Nanobody design against the copper chaperone PCu(A)C

The starting design is a 116-residue nanobody that has no well-defined predicted position on its target, the copper chaperone PCu(A)C from a Moraxellaceae bacterium. The structures and effects described here come from a structural model, and are plausible but experimentally untested predictions.

Target sequence: MTGGMMGFKRGMWMLVMLLPLSVQAAGNDVPPVQVMSAWVPEPPSVSRNAAAYVTVLGGGQNDILLGATSPVAEVVELHETSVAGGVLRMRPVATLPVSARQRIEFSPGGLHFMLINLSKPLRVGEKVPLELRFEKSGRIRTEAEVRSLPPAPAAGAEDMHHHSHH

Starting design: EVQLVESGGGLVQAGGSLRLFCAASGFTVVLYYMAWLRQAPGKRREWVALIDDTGMIIYADSVKDRFTISRDNAKNTVSLQMNSLKPEDTAIYFCARVKGDDVILWGQGTQVTVSS

Predicted starting complex, target first:
């Protein structure tokens, strides 16, 4: 009778190998960073660039935003605009620290992504894929809705006799 | 040759409105960062409003909710609608093309005088 010894050995080792499932460490994951409220103001149709805004919520540990990508743009850069003492400053930001549970809201006049060299025009109602890369939380995908710019405040609201010039 | 020509300045009573215009030649305004700056007598120049090629708009706190920057691609112009004007808004207003912190090009300016 050939083969009885081989079946016994393999059966034993196969059962032992099934016991060490990837149970170790899986239940101790630190909550990742969350990315939400992503949107893009509709750029002018002739423009090759767009801005994108997100809200970043820090997770269970300190993290770092290292960069972002989008299939609709050749390059995505993080930029910051600030005004202090009547001086406008605009600079690229290589990385963005995100403290545990910190809320960071991107906005005009603050942090934003520049979507550089768009592959196609963006129109209101479209969804723009964004992928943010974090040091600890890894790659987080979101979709930014293209929105119309907020309407300008009504001109001459306090005086109806003044007219706009062309 | 590239230039910016401002217009629409003048004398207005406090609480009134004015609209400034900036006509650009030699380049397309919608593709660049464009700004309004102002300089009051005895004060440093300060930026007032900015609009960029992505549609991002930024206002100085002192004019937020009273002033509106806009542009017209067909006319190649940038405008500044100024409402609820105050004597403190009295200044020479300049249209500018900017890059980062730097003014690359600006016009001769237009005087706005707000009387009490």
């Amino acid at each position: 009778m050939t083969g009885g010894m081989m079946g016994f050995k393999r059966g034993m080792w196969m059962l032992v190998m099934l016991l060490p499932l990837s149970v170790q460490a899986a239940g101790n994951d630190v909550p990742p960073v969350q990315v939400m409220s992503a949107w893009v103001p509709e750029p002018p149709s002739v423009s090759r660039n767009a801005a994108a805004y997100v809200t970043v919520l820090g997770g269970g540990q300190n993290d770092i935003l290292l960069g972002a990508t989008s299939p609709v743009a050749e390059v995505v850069e993080l930029h910051e605009t600030s005004v202090a003492g009547g001086v406008l400053r605009m600079r690229p930001v290589a990385t963005l620290p995100v403290s545990a549970r910190q809320r960071i809201e991107f906005s005009p006049g603050g942090l934003h992504f520049m979507l550089i060299n768009l592959s196609k025009p963006l129109r209101v109602g479209e969804k723009v894929p964004l992928e943010l890369r974090f040091e600890k939380s890894g790659r987080i995908r979101t979709e930014a809705e293209v929105r119309s710019l907020p309407p300008a405040p009504a001109a001459g609201a306090e005086d109806m006799h003044h007219h706009s010039h062309h | 040759e590239v230039q910016l020509v401002e217009s629409g300045g003048g004398l207005v009573q406090a609480g009134g409105s004015l609209r400034l215009f900036c006509a650009a030649s030699g380049f397309t305004v919608v593709l660049y960062y464009m700004a309004w700056l102002r300089q009051a007598p005895g004060k440093r120049r300060e930026w007032v409003a900015l609009i960029d090629d992505t549609g991002m708009i930024i206002y100085a706190d002192s004019v937020k909710d009273r002033f509106t920057i806009s542009r017209d691609n067909a006319k190649n112009t940038v405008s500044l609608q100024m409402n609820s004007l105050k004597p403190e808004d009295t200044a020479i207003y300049f249209c500018a093309r900017v890059k980062g912190d730097d003014v690359i090009l600006w016009g001769q300016g237009t005087q706005v005088t707000v009387s009490s």

Residues are numbered sequentially along each chain, not by an antibody scheme. Each step edits the baseline, the best design so far.

Step 1. The variant with T54V and G55R, both in CDR2, is predicted to associate with the target less readily than the baseline. The edits remove a hydroxyl and add a long, positive side chain, but neither design settles into a reliable pose, so contacts cannot explain the result. Both edits are dropped.

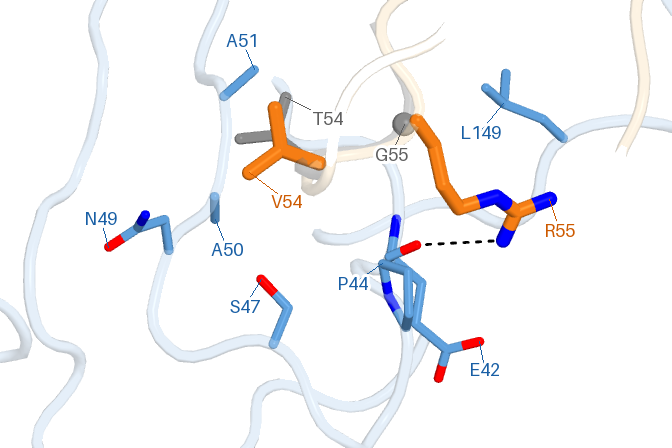
T54V and G55R near target E42, P44, N49 and L149, with old side chains in gray, new ones in orange and target residues in blue. Throughout, dashed lines are the polar contacts of just the one model drawn; the text goes by what most predictions agree on, which may be fewer bonds.

Step 2. Under T54V and D101N, predicted binding is impaired. The second edit removes a negative charge from CDR3, but the binder's placement remains too uncertain to interpret. The starting design stays the baseline.

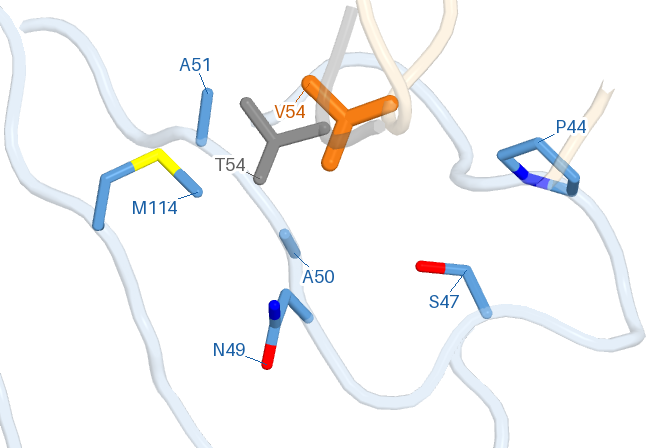
T54V beside target N49, A50, A51 and M114.

Step 3. If the binder takes Y32N in CDR1 and D102E in CDR3, the complex is expected to form more readily. The model now places the binder on the target, yet neither new residue makes a consistent contact with it. The benefit may be indirect, perhaps through loop shape. Both edits are carried forward.

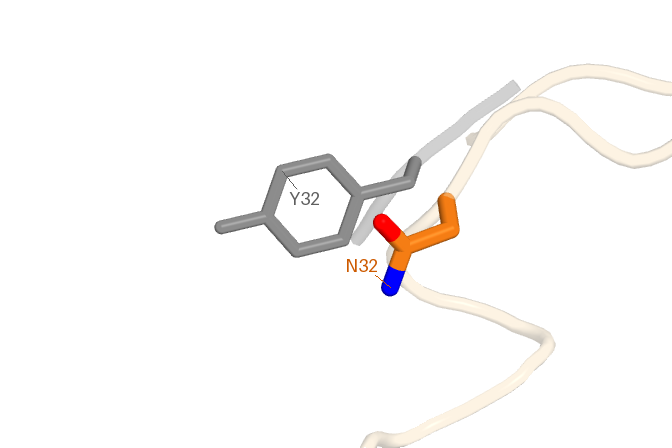
Y32N, with no target residue near enough to draw.

Step 4. The variant with D53Q and Y59L, both in CDR2, is predicted to associate less readily. In the baseline, D53 hydrogen-bonds to target N49 and, through its own backbone, to target S47, while Y59 only grazes target V83. The variant has no reliable pose. Disturbing D53 is the likelier cause, though the edits are not tested apart, and neither is kept.

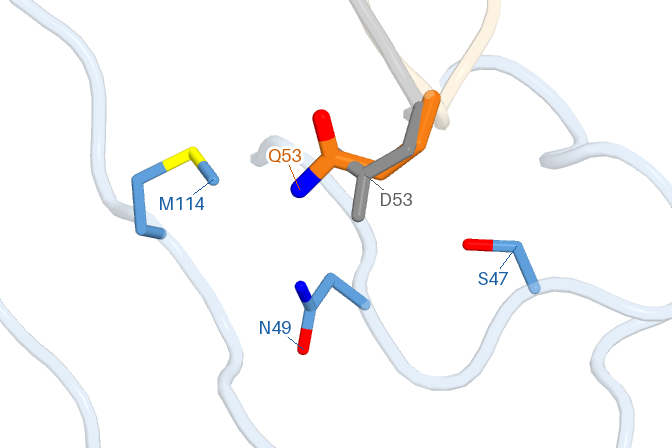
D53Q near target S47, N49 and M114, with the variant overlaid on the earlier design's pose.

Step 5. With D52T and G55R in CDR2, predicted binding improves. Position 52 has no lasting target contact before or after. G55 only brushes target P44 and L149, whereas R55 lies against both, forms a salt bridge with target E42 and hydrogen-bonds to its backbone. Arginine plausibly suits these loops because it offers a nonpolar stem and a positive tip, although D52T may also contribute. The pair enters the baseline.

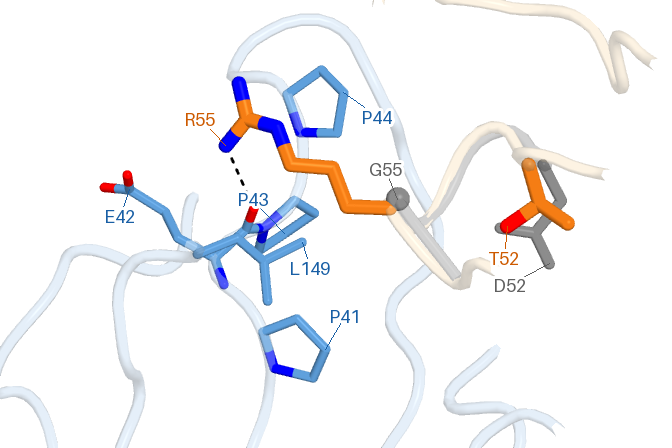
G55R and D52T, with target P41, E42, P43, P44 and L149.

Step 6. If T54V and I57L are made in CDR2, the complex is expected to form more readily. T54 rests on target N49 and A50, and V54 extends that contact to A51 and M114, a largely nonpolar strand surface that probably prefers a methyl to a hydroxyl. Position 57 stays at the fringe of target P108 and L149. Binder M56 also gains contact with target A51, while D53 loses its bond to target N49. Both edits are kept. T54V and G55R, unhelpful together in step 1, now share the baseline, which suggests that their value depends on the rest of the binder.

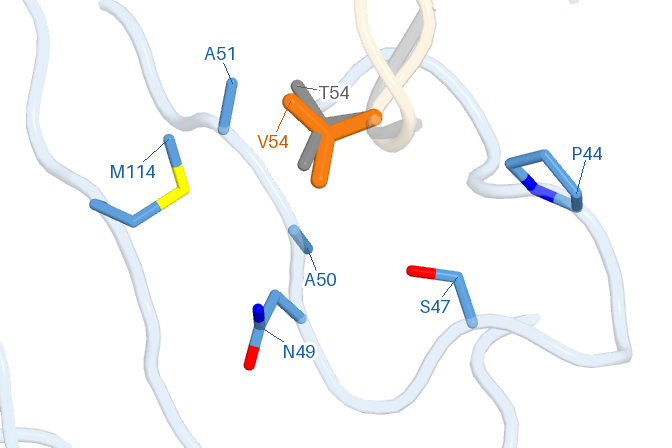
T54V with target P44, S47, N49, A50, A51 and M114.

Step 7. The variant with L50V in CDR2 and V98A in CDR3 is predicted to associate more readily. Both smaller side chains withdraw from target L88: position 50 goes from firm to slight contact, and position 98 from slight to nothing consistent. Meanwhile, binder D101 meets target R89 and hydrogen-bonds to the backbone of M90. Binder W47 loses contact with target V83 and G86, and V54 with target A51. Less bulk may let CDR3 settle against the target strand. The pair is carried forward.

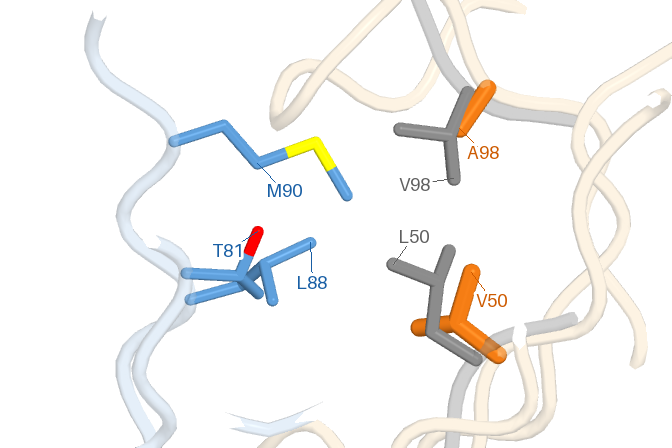
L50V and V98A near target T81, L88 and M90.

Step 8. Under L31F in CDR1 and L57K in CDR2, predicted binding is severely impaired. Position 31 contacts target V46 with either side chain. L57 by now leans on target L149, but K57 gives this up and only skims P108. Binder I58, T68 and D101 lose contact with target P108, A152 and R89, respectively, though W47 regains G86. A charge may fit poorly beside this nonpolar patch, but L31F cannot be excluded as a cause. Neither edit is kept.

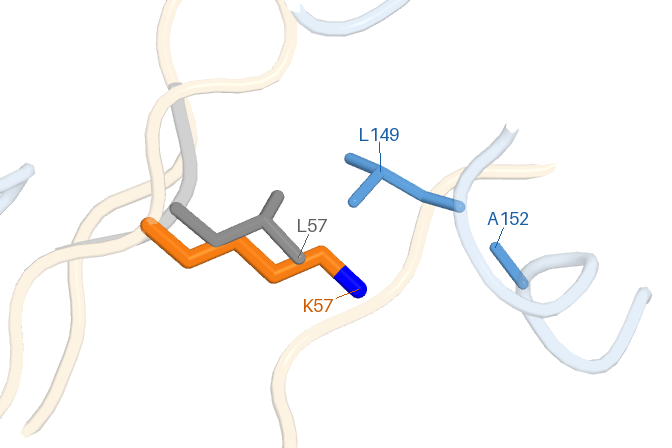
L57K with target L149 and A152.

Step 9. If the binder takes D53Y alone, the complex is expected to form far less readily. The tyrosine touches and hydrogen-bonds to target N49, but the bond from the binder's backbone to target S47 disappears. Binder V54 regains target A51, and framework N83 bonds to the backbone of target G156, yet these additions do not compensate. Aspartate probably supports a local geometry that the large ring cannot, and D53 stays.

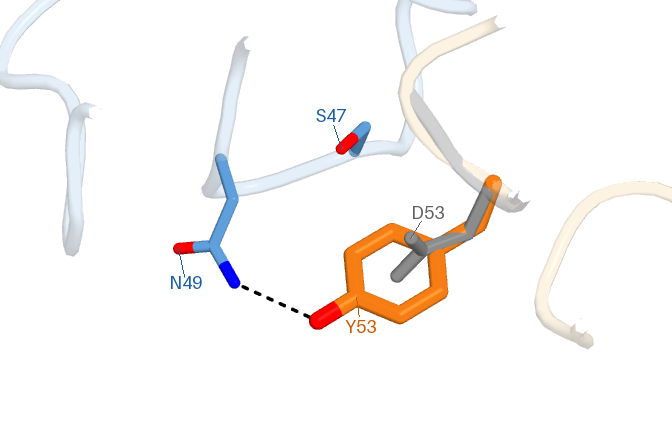
D53Y beside target S47 and N49.

Step 10. The V54M variant is predicted to associate more readily. Methionine keeps valine's contacts with target N49, A50 and M114 and recovers A51, while binder D101 gains contact with target M90. As this edit stands alone, it earns the credit: a longer, flexible, nonpolar side chain seems to fill the site better. M54 joins the baseline.

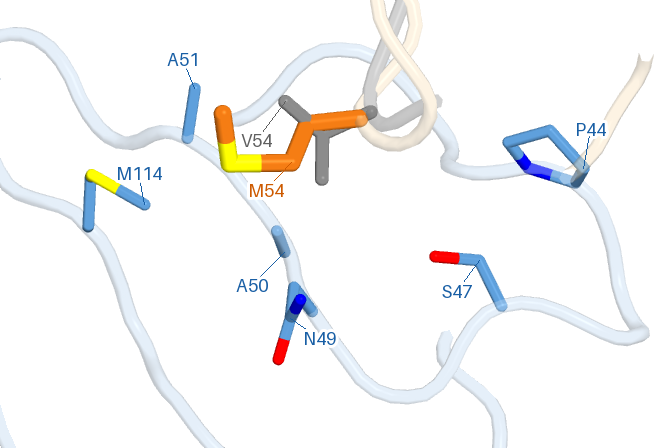
V54M with target P44, S47, N49, A50, A51 and M114.

Step 11. With R55S and D101L, predicted binding is impaired. Serine loses arginine's bond to the backbone of target E42 and only brushes P41 through P44 and L149. Leucine at 101 still lies along target L88, R89 and M90 but loses the bond to the M90 backbone. Binder W47 and V50 gain contacts in the target's V83 to L88 stretch, to no net benefit. Either loss could be responsible, and both edits are dropped.

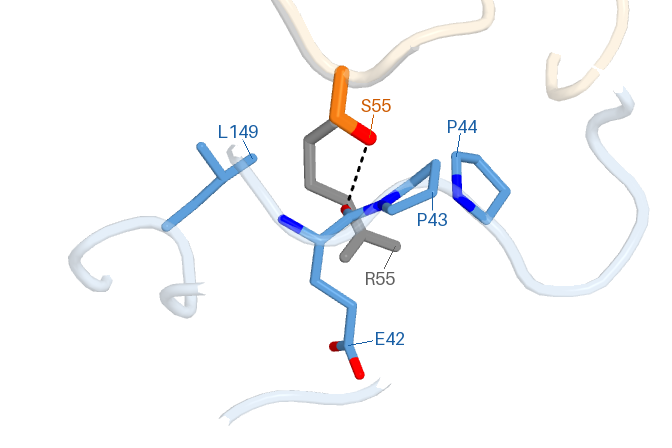
R55S with target E42, P43, P44 and L149.

Step 12. If the binder takes R55Y, the complex is expected to form about as readily as before. Tyrosine keeps the contact with target L149 while giving up P44 and the E42 backbone bond. The positive charge therefore seems dispensable, and a side chain large enough to cover L149 may matter more. With no clear gain, R55 stays.

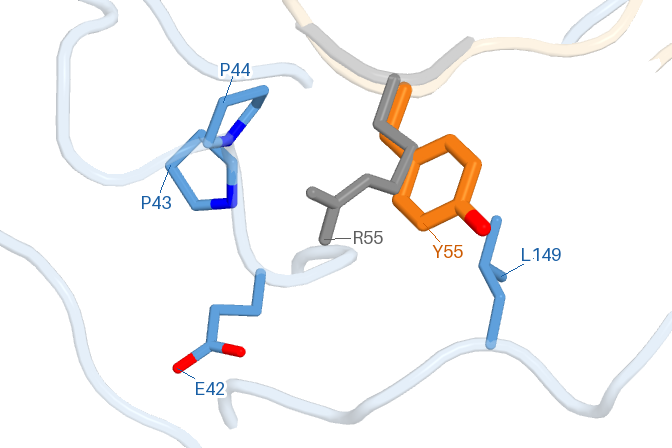
R55Y with target E42, P43, P44 and L149.

Step 13. The variant with R55V and M56W is predicted to associate far less readily. In the baseline, M56 nestles against target A51, P108 and H112, and R55 spans the E42 loop and L149. The variant cannot be placed reliably. Tryptophan may be too bulky, valine too short, or both. The baseline is unchanged.

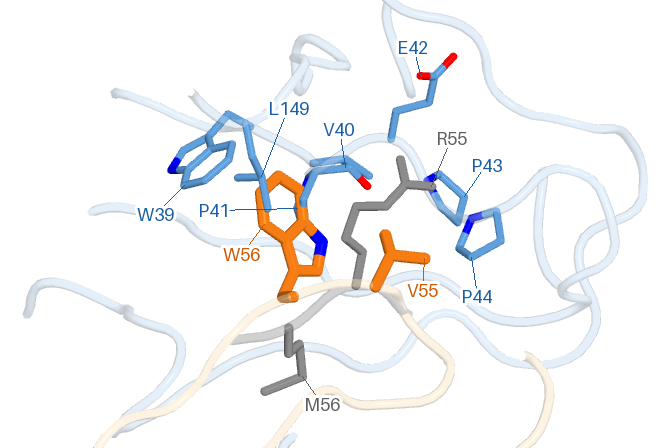
M56W and R55V near target W39 through P44 and L149, with the variant overlaid on the earlier design's pose.

Step 14. Under D53S and M56N, predicted binding is severely impaired. D53, which in this baseline bonds to both target S47 and N49, gives way to a serine that only grazes P44 and S47. N56 trades methionine's contacts for a hydrogen bond to target Y53, and binder M54 and I58 lose target A51 and P108, respectively. Small polar residues seem to leave this part of the interface underfilled, though the blame cannot be divided. Both edits are dropped.

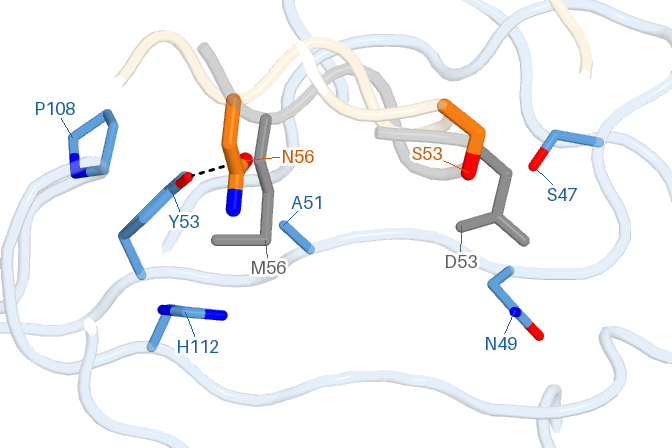
M56N and D53S with target S47, N49, A51, Y53, P108 and H112.

Step 15. If M54T and R55G restore the starting residues, the complex is expected to form far less readily. T54 loses target A51, and G55 loses the E42 bond and most contact with P44 and L149. The neighboring M56, L57 and I58 also lose target A51, L149 and P108, respectively, which suggests that CDR2 seats as a unit. The baseline stands.

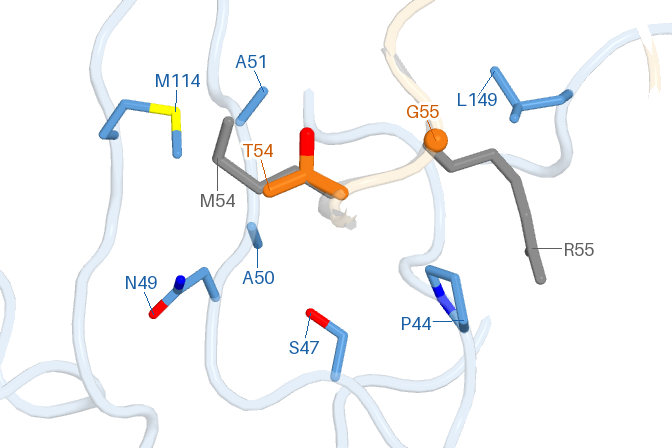
M54T and R55G with target P44, S47, N49, A50, A51, M114 and L149.

The best design is the step 10 baseline, which differs from the start by Y32N, L50V, D52T, T54M, G55R, I57L, V98A and D102E. It is predicted to bind far better than the start, and its interface is modelled with confidence.

Final design: EVQLVESGGGLVQAGGSLRLFCAASGFTVVLNYMAWLRQAPGKRREWVAVITDMRMLIYADSVKDRFTISRDNAKNTVSLQMNSLKPEDTAIYFCARAKGDEVILWGQGTQVTVSS

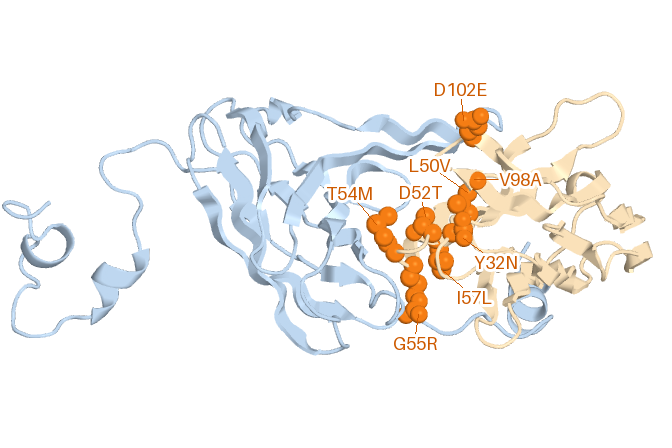
The whole final complex, with the target in pale blue, the binder in pale orange and side chains that differ from the start as orange spheres.

The predictions favor an interface centered on binder positions 53 to 58. They favor aspartate at 53, facing target S47 and N49, and a flexible nonpolar residue such as methionine at 54, over target A50, A51 and M114. Position 55 does best with a large side chain, arginine or tyrosine, that reaches target L149. On less direct evidence, they favor methionine at 56 against target A51, P108 and H112, and aliphatic residues at 57 and 58 against L149 and P108.

A second patch sets binder W47 and D101 along target G86 to M90, with a hydrogen bond to the target backbone at each end, and the smaller V50 and A98 are favored together nearby. Binder V30 and L31 cover target V46, Y33 meets target M90, and framework S17, T68 and Q81 meet the target's A152 to G156 loop, though of these only position 31 is ever varied.

The clearest thing to avoid is tyrosine at 53. The predictions also disfavor glutamine or serine at 53, small residues at 55, tryptophan or asparagine at 56, lysine at 57 and leucine at 101, although each of these is tested only alongside another edit.